# Mutations in a minibinder against a rubrerythrin-domain protein

The target was the rubrerythrin diiron-binding domain-containing protein from Thermanaerosceptrum fracticalcis.

Target sequence: MLLVKLTNQTKGVLPKQHSFCQLVTLFHTKHIVYRDTIKEGVTMAHDRFTQLILESYFAEMQAHHHYMTMAQMAPTEEARHIMMMNAQDEHRHAEAFEKIYEELTGTEPRDTGMHMMPVNENMTFLDHVRMQLFDEYADFRKYKDMYLMTDNPEYRDTLFNAMHDEFRHAMLLTYLLN

Starting binder sequence: MKKKKKKKKKKEFIEEMLEQFKLLDELQKYKRKYHSSKNPKSKKIRKIIDELLIIAMEEMDKFFEPFLELI

Here is the predicted structure of the unmutated complex.
């Protein structure tokens, strides 16, 4: 029902691309059951969303530094490259969250609560990969929840891009665990 | 769980993750295509794409839950 309604509403506006029609059809066949979980835009108090943006900025900086450390520990050039690329993504996310924080507050984030994670000499490279994999999933869920807390399209775009990248990072970390 | 069975489950999980990633990537491409704020049709289409994104994100969240039990 939702997918048919969306297909009818987009007819004549969206380009007639084969992949979009396939995408809408795929949703119809696989995900009918979750109508109850869709909630229309929920507006939260400014303090809570702003606080989550600030926390996310620091979390992304910590993740950036953690990936840089993992790159130094990486046992192969492939693993090192993946760690470096993921570190770059996390830094871009931090910059985007910094911008949102400045828009919401008029001030820059202050580095009073950011702590670089020290290298634990007892952890192997794969131990770090497992730890980061859990963090990627936690961040994916946090950004999904934050996406639902705002109607601002620029903030939604930032949160979606971060969430999409966190999922890709989880795929790459899972690959390295195999 | 035996190493062979665990490796097979991880491979199937990675393949499913890739399918979900492609779905989100396609939705993002359509969202970017209709990013104009001045065209009323684009704003309506962008809202519909946002609703599809929410559905996809909820599915991905449920997809991760069984994986976390394996590690």
């Amino acid at each position: 029902m939702l997918l048919v309604k969306l297909t009818n509403q987009t007819k004549g506006v969206l380009p007639k691309q084969h992949s979009f029609c396939q995408l809408v059809t795929l949703f119809h066949t696989k995900h009918i059951v979750y109508r109850d979980t869709i909630k229309e835009g929920v507006t939260m108090a400014h303090d809570r969303f702003t606080q989550l943006i600030l926390e996310s900025y620091f979390a992304e900086m910590q993740a950036h530094h953690h990936y840089m450390t993992m790159a130094q520990m990486a046992p192969t050039e492939e693993a090192r490259h993946i760690m470096m690329m993921n570190a770059q993504d996390e830094h871009r996310h931090a910059e985007a969250f910094e911008k949102i924080y400045e828009e919401l507050t008029g001030t820059e984030p202050r580095d009073t609560g950011m702590h670089m994670m020290p290298v634990n000499e007892n952890m192997t490279f794969l131990d770090h990969v497992r730890m980061q994999l859990f963090d990627e999933y936690a961040d994916f869920r946090k950004y999904k929840d934050m996406y639902l807390m705002t109607d601002n399209p620029e903030y939604r775009d930032t949160l979606f891009n971060a969430m999409h990248d966190e999922f890709r990072h989880a795929m790459l970390l899972t690959y390295l665990l195999n | 769980m035996k190493k062979k069975k665990k490796k097979k489950k991880k491979k199937e999980f990675i393949e499913e993750m890739l399918e979900q990633f492609k779905l989100l990537d396609e939705l993002q491409k359509y969202k970017r295509k209709y990013h104009s704020s001045k065209n009323p049709k684009s704003k309506k289409i962008r809202k519909i794409i946002d609703e599809l994104l929410i559905i996809a994100m909820e599915e991905m969240d449920k997809f991760f839950e069984p994986f976390l039990e394996l590690i």

All structures and effects on binding were predicted computationally, not measured.

## The central face and its charged rim

The first variant changed binder Q to N at position 28 and S to D at position 36. Q28 had touched target F160 and hydrogen-bonded to N161, while loop residue S36 had no stable partner. The calculation favored the pair, which became the parent sequence. N28 retained only F160 and D36 stayed free, so the contacts did not explain the gain.

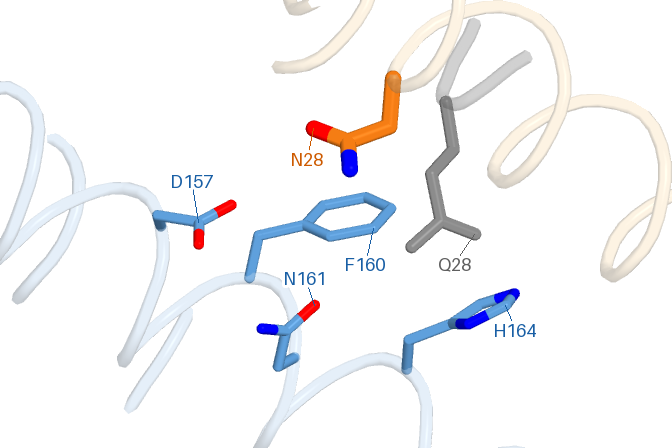
Q to N at position 28, with the old side chain gray, the new one orange, and target D157, F160, N161 and H164 blue. These views use one predicted model apiece and draw its polar contacts as dashes; the text goes by what most predictions agree on, which may be fewer bonds.

In helix 2, E to D at position 51 was paired with K to E at position 62. E51 had formed a salt bridge with target R35, and K62 lay near the likewise positive target K30. The variant was predicted to be neutral and was not retained. The binder shifted, leaving both new residues without steady contacts. Relief of repulsion may have offset the lost bridge.

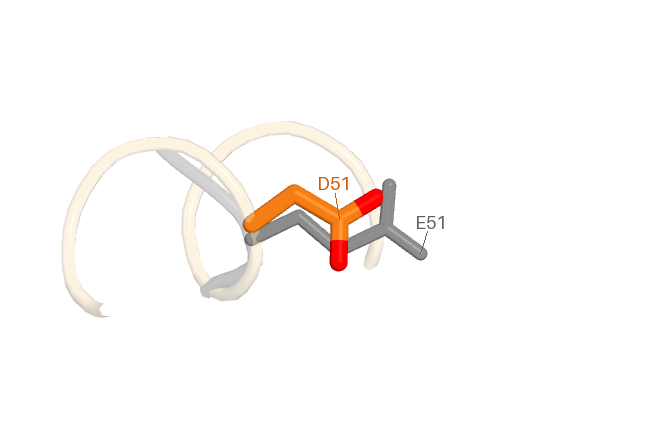
E to D at position 51, with the old binder overlaid on the new pose.

L to I at position 23 came with E to D at position 59. Binder L23 had touched target S19, while E59 met target L26 and paired with K30. The calculation disfavored this variant. Neither replacement held a contact, and the shifted binder lost its F21 backbone hydrogen bond to target H164 and its L24 contact with F160, suggesting a poorer seating of helix 1.

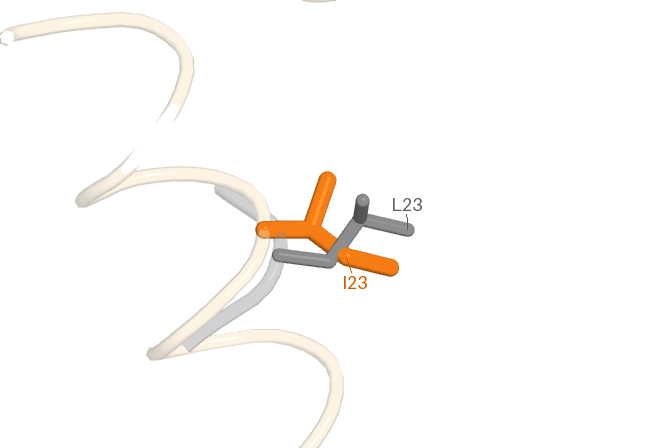
L to I at binder position 23, with the old binder overlaid on the new pose.

The next mutations were M to R at position 57 and L to Q at position 68. M57 had rested against target K144, Y147 and M163, and L68 against target F134 and Y137. They were predicted to be strongly deleterious. The binder could not be placed reliably, so new contacts were unknown. Making two hydrophobic contact residues polar, one positively charged beside target K144, was a plausible cause.

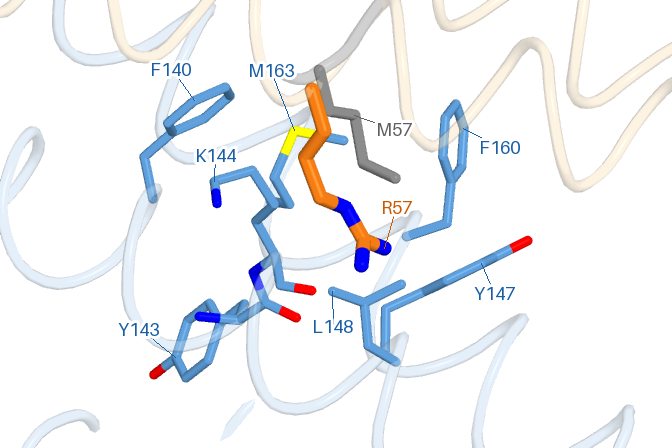
M to R at position 57, overlaid on the earlier pose near target K144, Y147 and M163.

N to S at position 28 was combined with I to M at position 48. N28 had contacted target F160, whereas I48 had no persistent partner. The variant was disfavored by the calculation. S28 still reached F160 and M48 gained nothing, but binder F21 and K31 lost hydrogen bonds to target H164 and Y147, and binder D25 left H164. These indirect losses may have accounted for the decline.

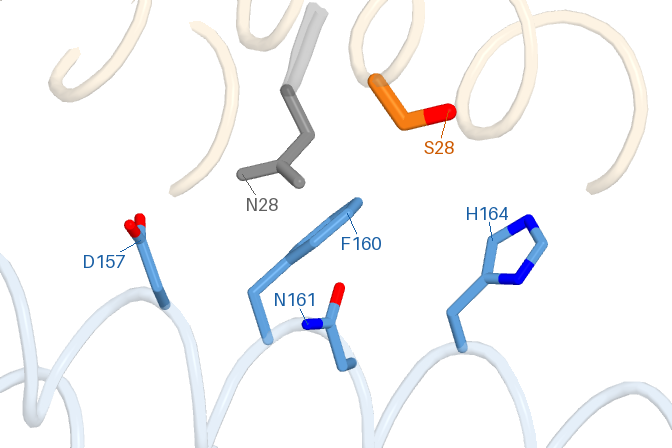
N to S at position 28, near target D157, F160, N161 and H164.

Another variant carried K to Q at position 10 and E to R at position 59. K10 had grazed target L177 and N178, and E59 had engaged target L26 and K30. The predicted effect was neutral, leaving the parent sequence in place. In a shifted pose, Q10 brushed N178 and R59 had no steady partner, suggesting that the K30 salt bridge was dispensable.

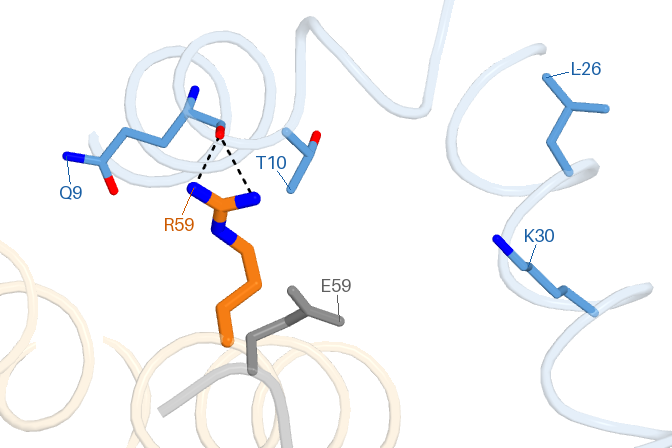
E to R at position 59, near target Q9, T10, L26 and K30.

L to F at position 24 accompanied E to Q at position 59. L24 had sat against target F160 and H164, and E59 against target L26 and K30. The pair was predicted to be deleterious. F24 added target M163, while Q59 disengaged. Binder D25 exchanged packing for a hydrogen bond with H164, but the hydrogen bonds from binder F21 and K31 disappeared. The larger ring may have disturbed its neighbors.

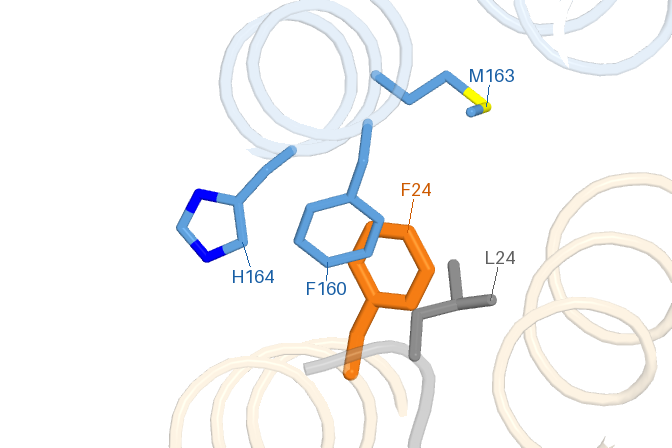
L to F at position 24, near target F160, M163 and H164.

D to E at position 25, which contacted target H164, was tested with E to M at position 59, which contacted target L26 and K30. The calculation showed no clear preference, and the parent sequence stood. E25 preserved the H164 contact, and M59 kept L26 without the salt bridge, again suggesting that this charge pair contributed little.

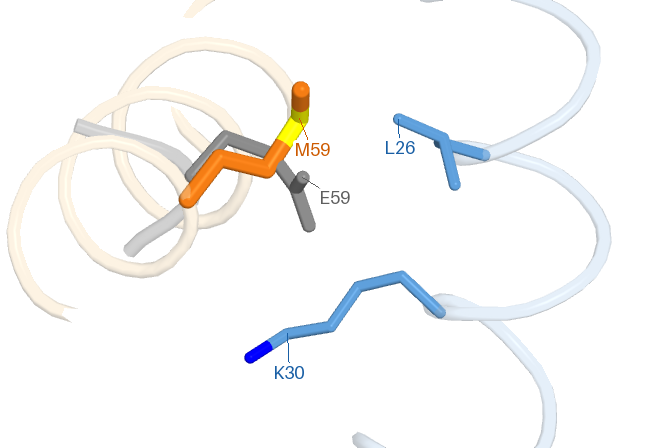
E to M at position 59, near target L26 and K30.

## The target's C-terminal helix and nearby surfaces

E to K at position 51 was joined by F to V at position 67. E51 had paired with target R35, and F67 had touched target L133 and T174. Predicted to be neutral, the variant was set aside. The pose moved, with K51 skimming target I38 and V67 retaining only L133. Neither the bridge nor the aromatic ring appeared essential in this background.

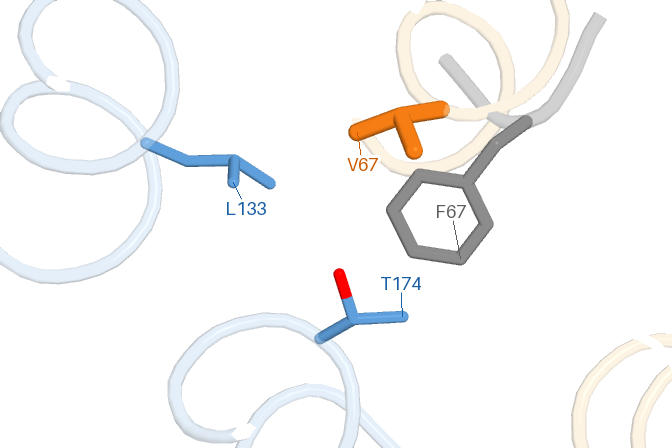
F to V at position 67 near target L133 and T174, with the old binder overlaid on the new pose.

Helix 1 then received K to L at position 10 and D to G at position 25. K10 had made glancing contact with target L177 and N178, and D25 had leaned on target H164. The mutations were predicted to be beneficial, and both entered the parent sequence. L10 settled against target T174, while G25 only grazed F160 and H164. The new nonpolar contact may have helped, although neither mutation was tested alone.

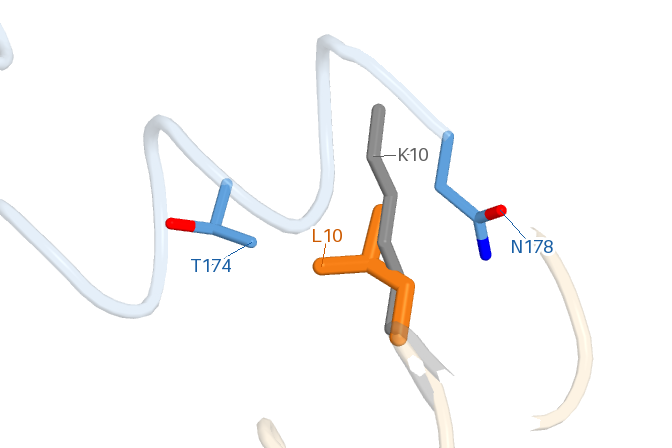
K to L at position 10 near target T174 and N178, with the old binder overlaid on the new pose.

L to I at position 10 was paired with R to M at position 32. L10 had touched target T174, and R32 had formed a salt bridge with target D157. The prediction was essentially unchanged, and neither mutation was kept. I10 met target N178 instead, M32 lay against D157, and binder L24 left H164. A new hydrogen bond from binder N28 to D157 may have compensated for the bridge.

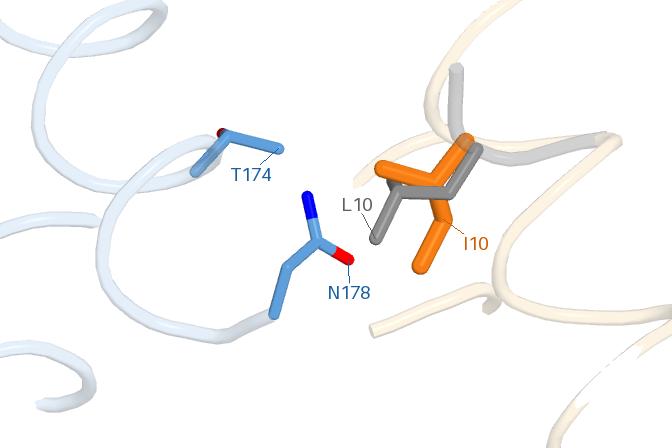
L to I at position 10 near target T174 and N178, with the old binder overlaid on the new pose.

G to M at position 25 came with E to L at position 59. G25 had lightly touched target F160 and H164, and E59 had no stable contact in this parent's model. The calculation strongly disfavored the combination. M25 met H164 and L59 remained unengaged. The binder shifted, and its F21 lost the H164 hydrogen bond and contacts with target R168 and M171. Bulk at position 25 was an incomplete explanation, since glutamate had been tolerated there.

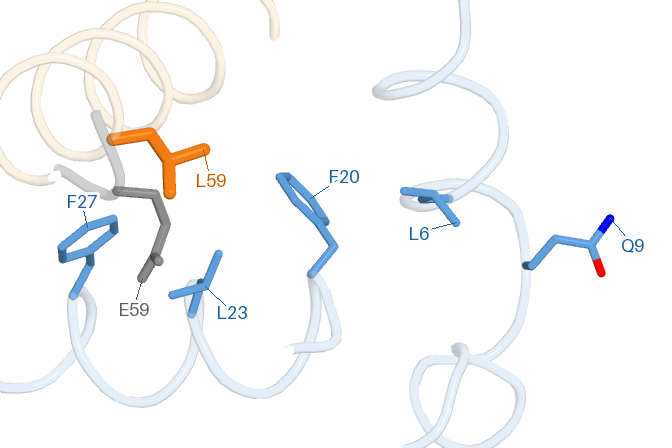
E to L at position 59, near target L6, Q9, F20, L23 and F27.

I to L at position 14 was combined with M to A at position 60. I14 had contacted target T174, and M60 target F140 and F167. This variant was strongly favored by the calculation and became the parent sequence. L14 spanned target M171, T174 and Y175, while A60 kept only F140. Binder L52 gained target L23 and binder E58 gained packing against target Y34 and K144, although binder L10 left T174. Broader leucine contacts, closer seating of helix 2, or both may have contributed.

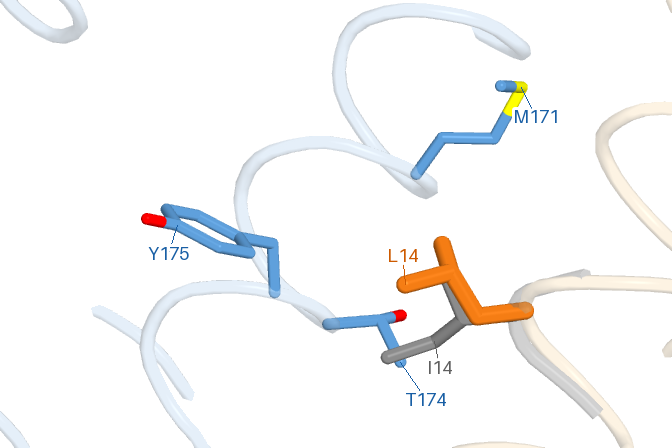
I to L at position 14 near target M171, T174 and Y175, with the old binder overlaid on the new pose.

## The surface around target F140, Y147 and F167

Q to E at position 20 accompanied F to L at position 64. Q20 had touched target F167, and F64 had nestled among target Y137, F140, F167 and A170. The predicted effect was deleterious. E20 lost its contact and L64 no longer reached A170. In the altered pose, binder K7, L10 and K11 gained contacts near the target's C-terminus, while L14 and M17 lost some of theirs. A less completely filled pocket or the added charge may have been responsible.

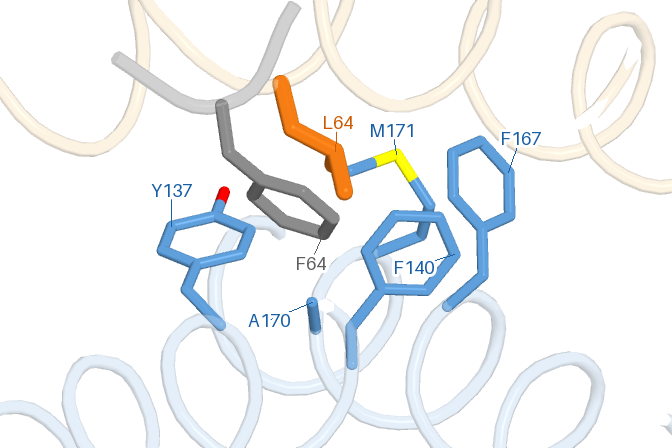
F to L at position 64, near target Y137, F140, F167, A170 and M171.

H to Y at position 35 was tested with L to I at position 53. The original residues had touched target P153 and F160, respectively. The pair was predicted to be neutral and was not carried forward. The pose shifted, Y35 hydrogen-bonded to target D157, and I53 retained F160. Binder R32 gained a hydrogen bond to target N161 as E51 lost one to target H31, so gains and losses may have balanced.

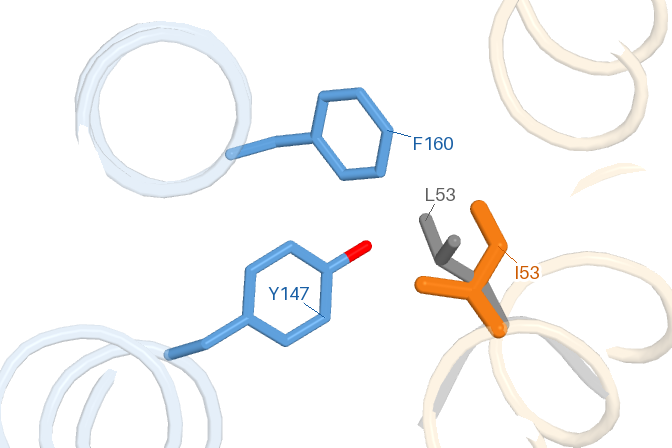
L to I at position 53 near target Y147 and F160, with the old binder overlaid on the new pose.

E to Y at position 58 came with I to K at position 71. E58 had touched target Y34 and formed a salt bridge with K144, close to the acidic D145; terminal I71 had covered target L133 and L177. The calculation strongly disfavored the variant. Y58 lay against target K144 and L148, K71 disengaged, and binder L14 and M17 lost contacts as the pose moved. Losing the charge pair, the terminal hydrophobic contact or both was the likely cost.

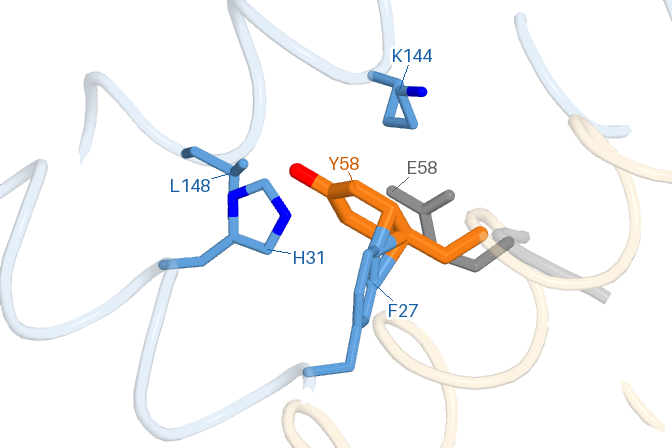
E to Y at position 58 near target F27, H31, K144 and L148, with the old binder overlaid on the new pose.

Q to E at position 20 recurred with D to L at position 50. Q20 had contacted target F167, while D50 hydrogen-bonded to target Y147 and paired with R156. The mutations were predicted to be strongly deleterious. E20 kept F167 in a shifted pose, but L50 offered only nonpolar contact with Y147, and binder K31 also lost its bond to that tyrosine. Disruption of this polar network probably mattered, though E20, present in two disfavored variants, may have contributed.

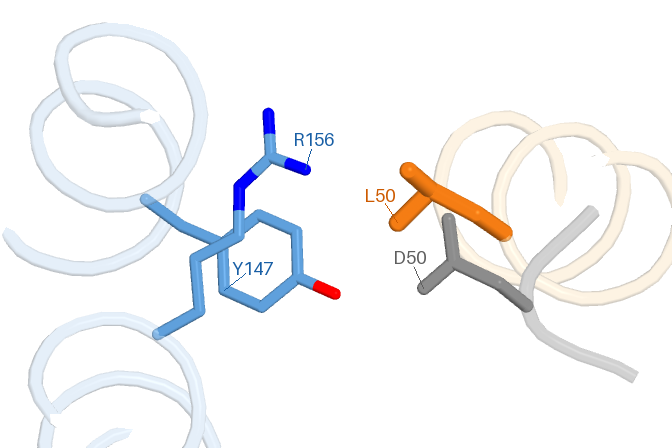
D to L at position 50, near target Y147 and R156.

E to A at position 51 was combined with M to I at position 57. In this parent, E51 had touched target F27, hydrogen-bonded to H31 and paired with R35; M57 had contacted target K144, Y147 and M163. The variant was disfavored by the calculation. A51 kept only F27. I57 added target F140, but binder D50 lost its links to Y147 and R156. The extra packing apparently did not repay the polar losses.

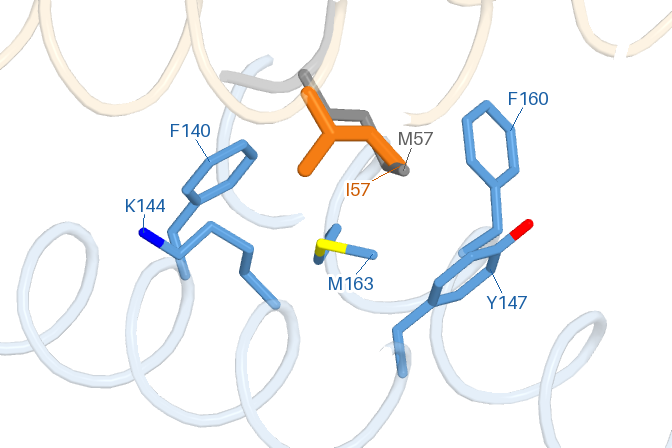
M to I at position 57, near target F140, K144, Y147, F160 and M163.

## The interface as a whole

The best design combined N28 and D36, L10 and G25, and L14 and A60. The calculation strongly favored it over the starting binder, and its interface was predicted with confidence.

Final binder sequence: MKKKKKKKKLKEFLEEMLEQFKLLGELNKYKRKYHDSKNPKSKKIRKIIDELLIIAMEEADKFFEPFLELI

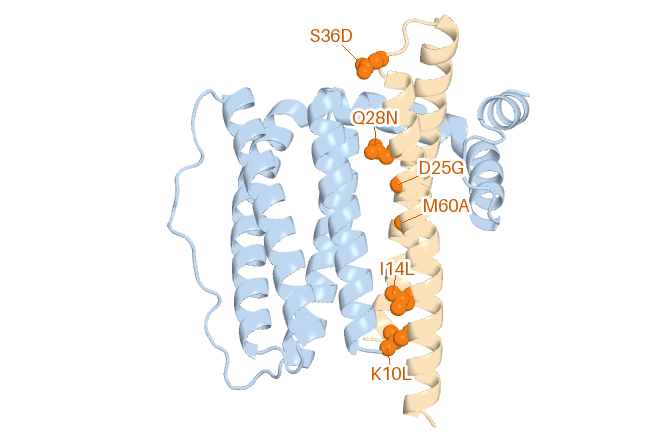
The final complex, with the target pale blue, the binder pale orange and side chains differing from the start as orange spheres.

The predictions favored a hydrophobic face spread over both binder helices. Binder L14, M17, F21 and L24 followed the target helix from F160 to Y175, while binder M57, F64, L68 and I71 covered the stretch from target L133 to Y147. The largest predicted gain paired leucine at position 14 with a small alanine at 60. Asparagine at 28 and glycine at 25 also belonged to favored pairs.

Around this face, the favored model placed acidic binder residues against basic target residues: D50 with R156, E58 with K144, and D61 with R141 and K144. Hydrogen bonds from binder K31 and D50 to target Y147, and from the binder F21 backbone to target H164, appeared worth preserving, since several disfavored variants lost one or more. Salt bridges from binder positions 32, 51 and 59 were replaceable in some backgrounds.

The predictions argued against polar replacements at binder positions 57, 68 and 71, removal of the acids at 50 and 58, a larger residue at 24, a smaller one at 64, methionine at 25 and glutamate at 20. Because mutations always came in pairs, each single-position preference remained an inference.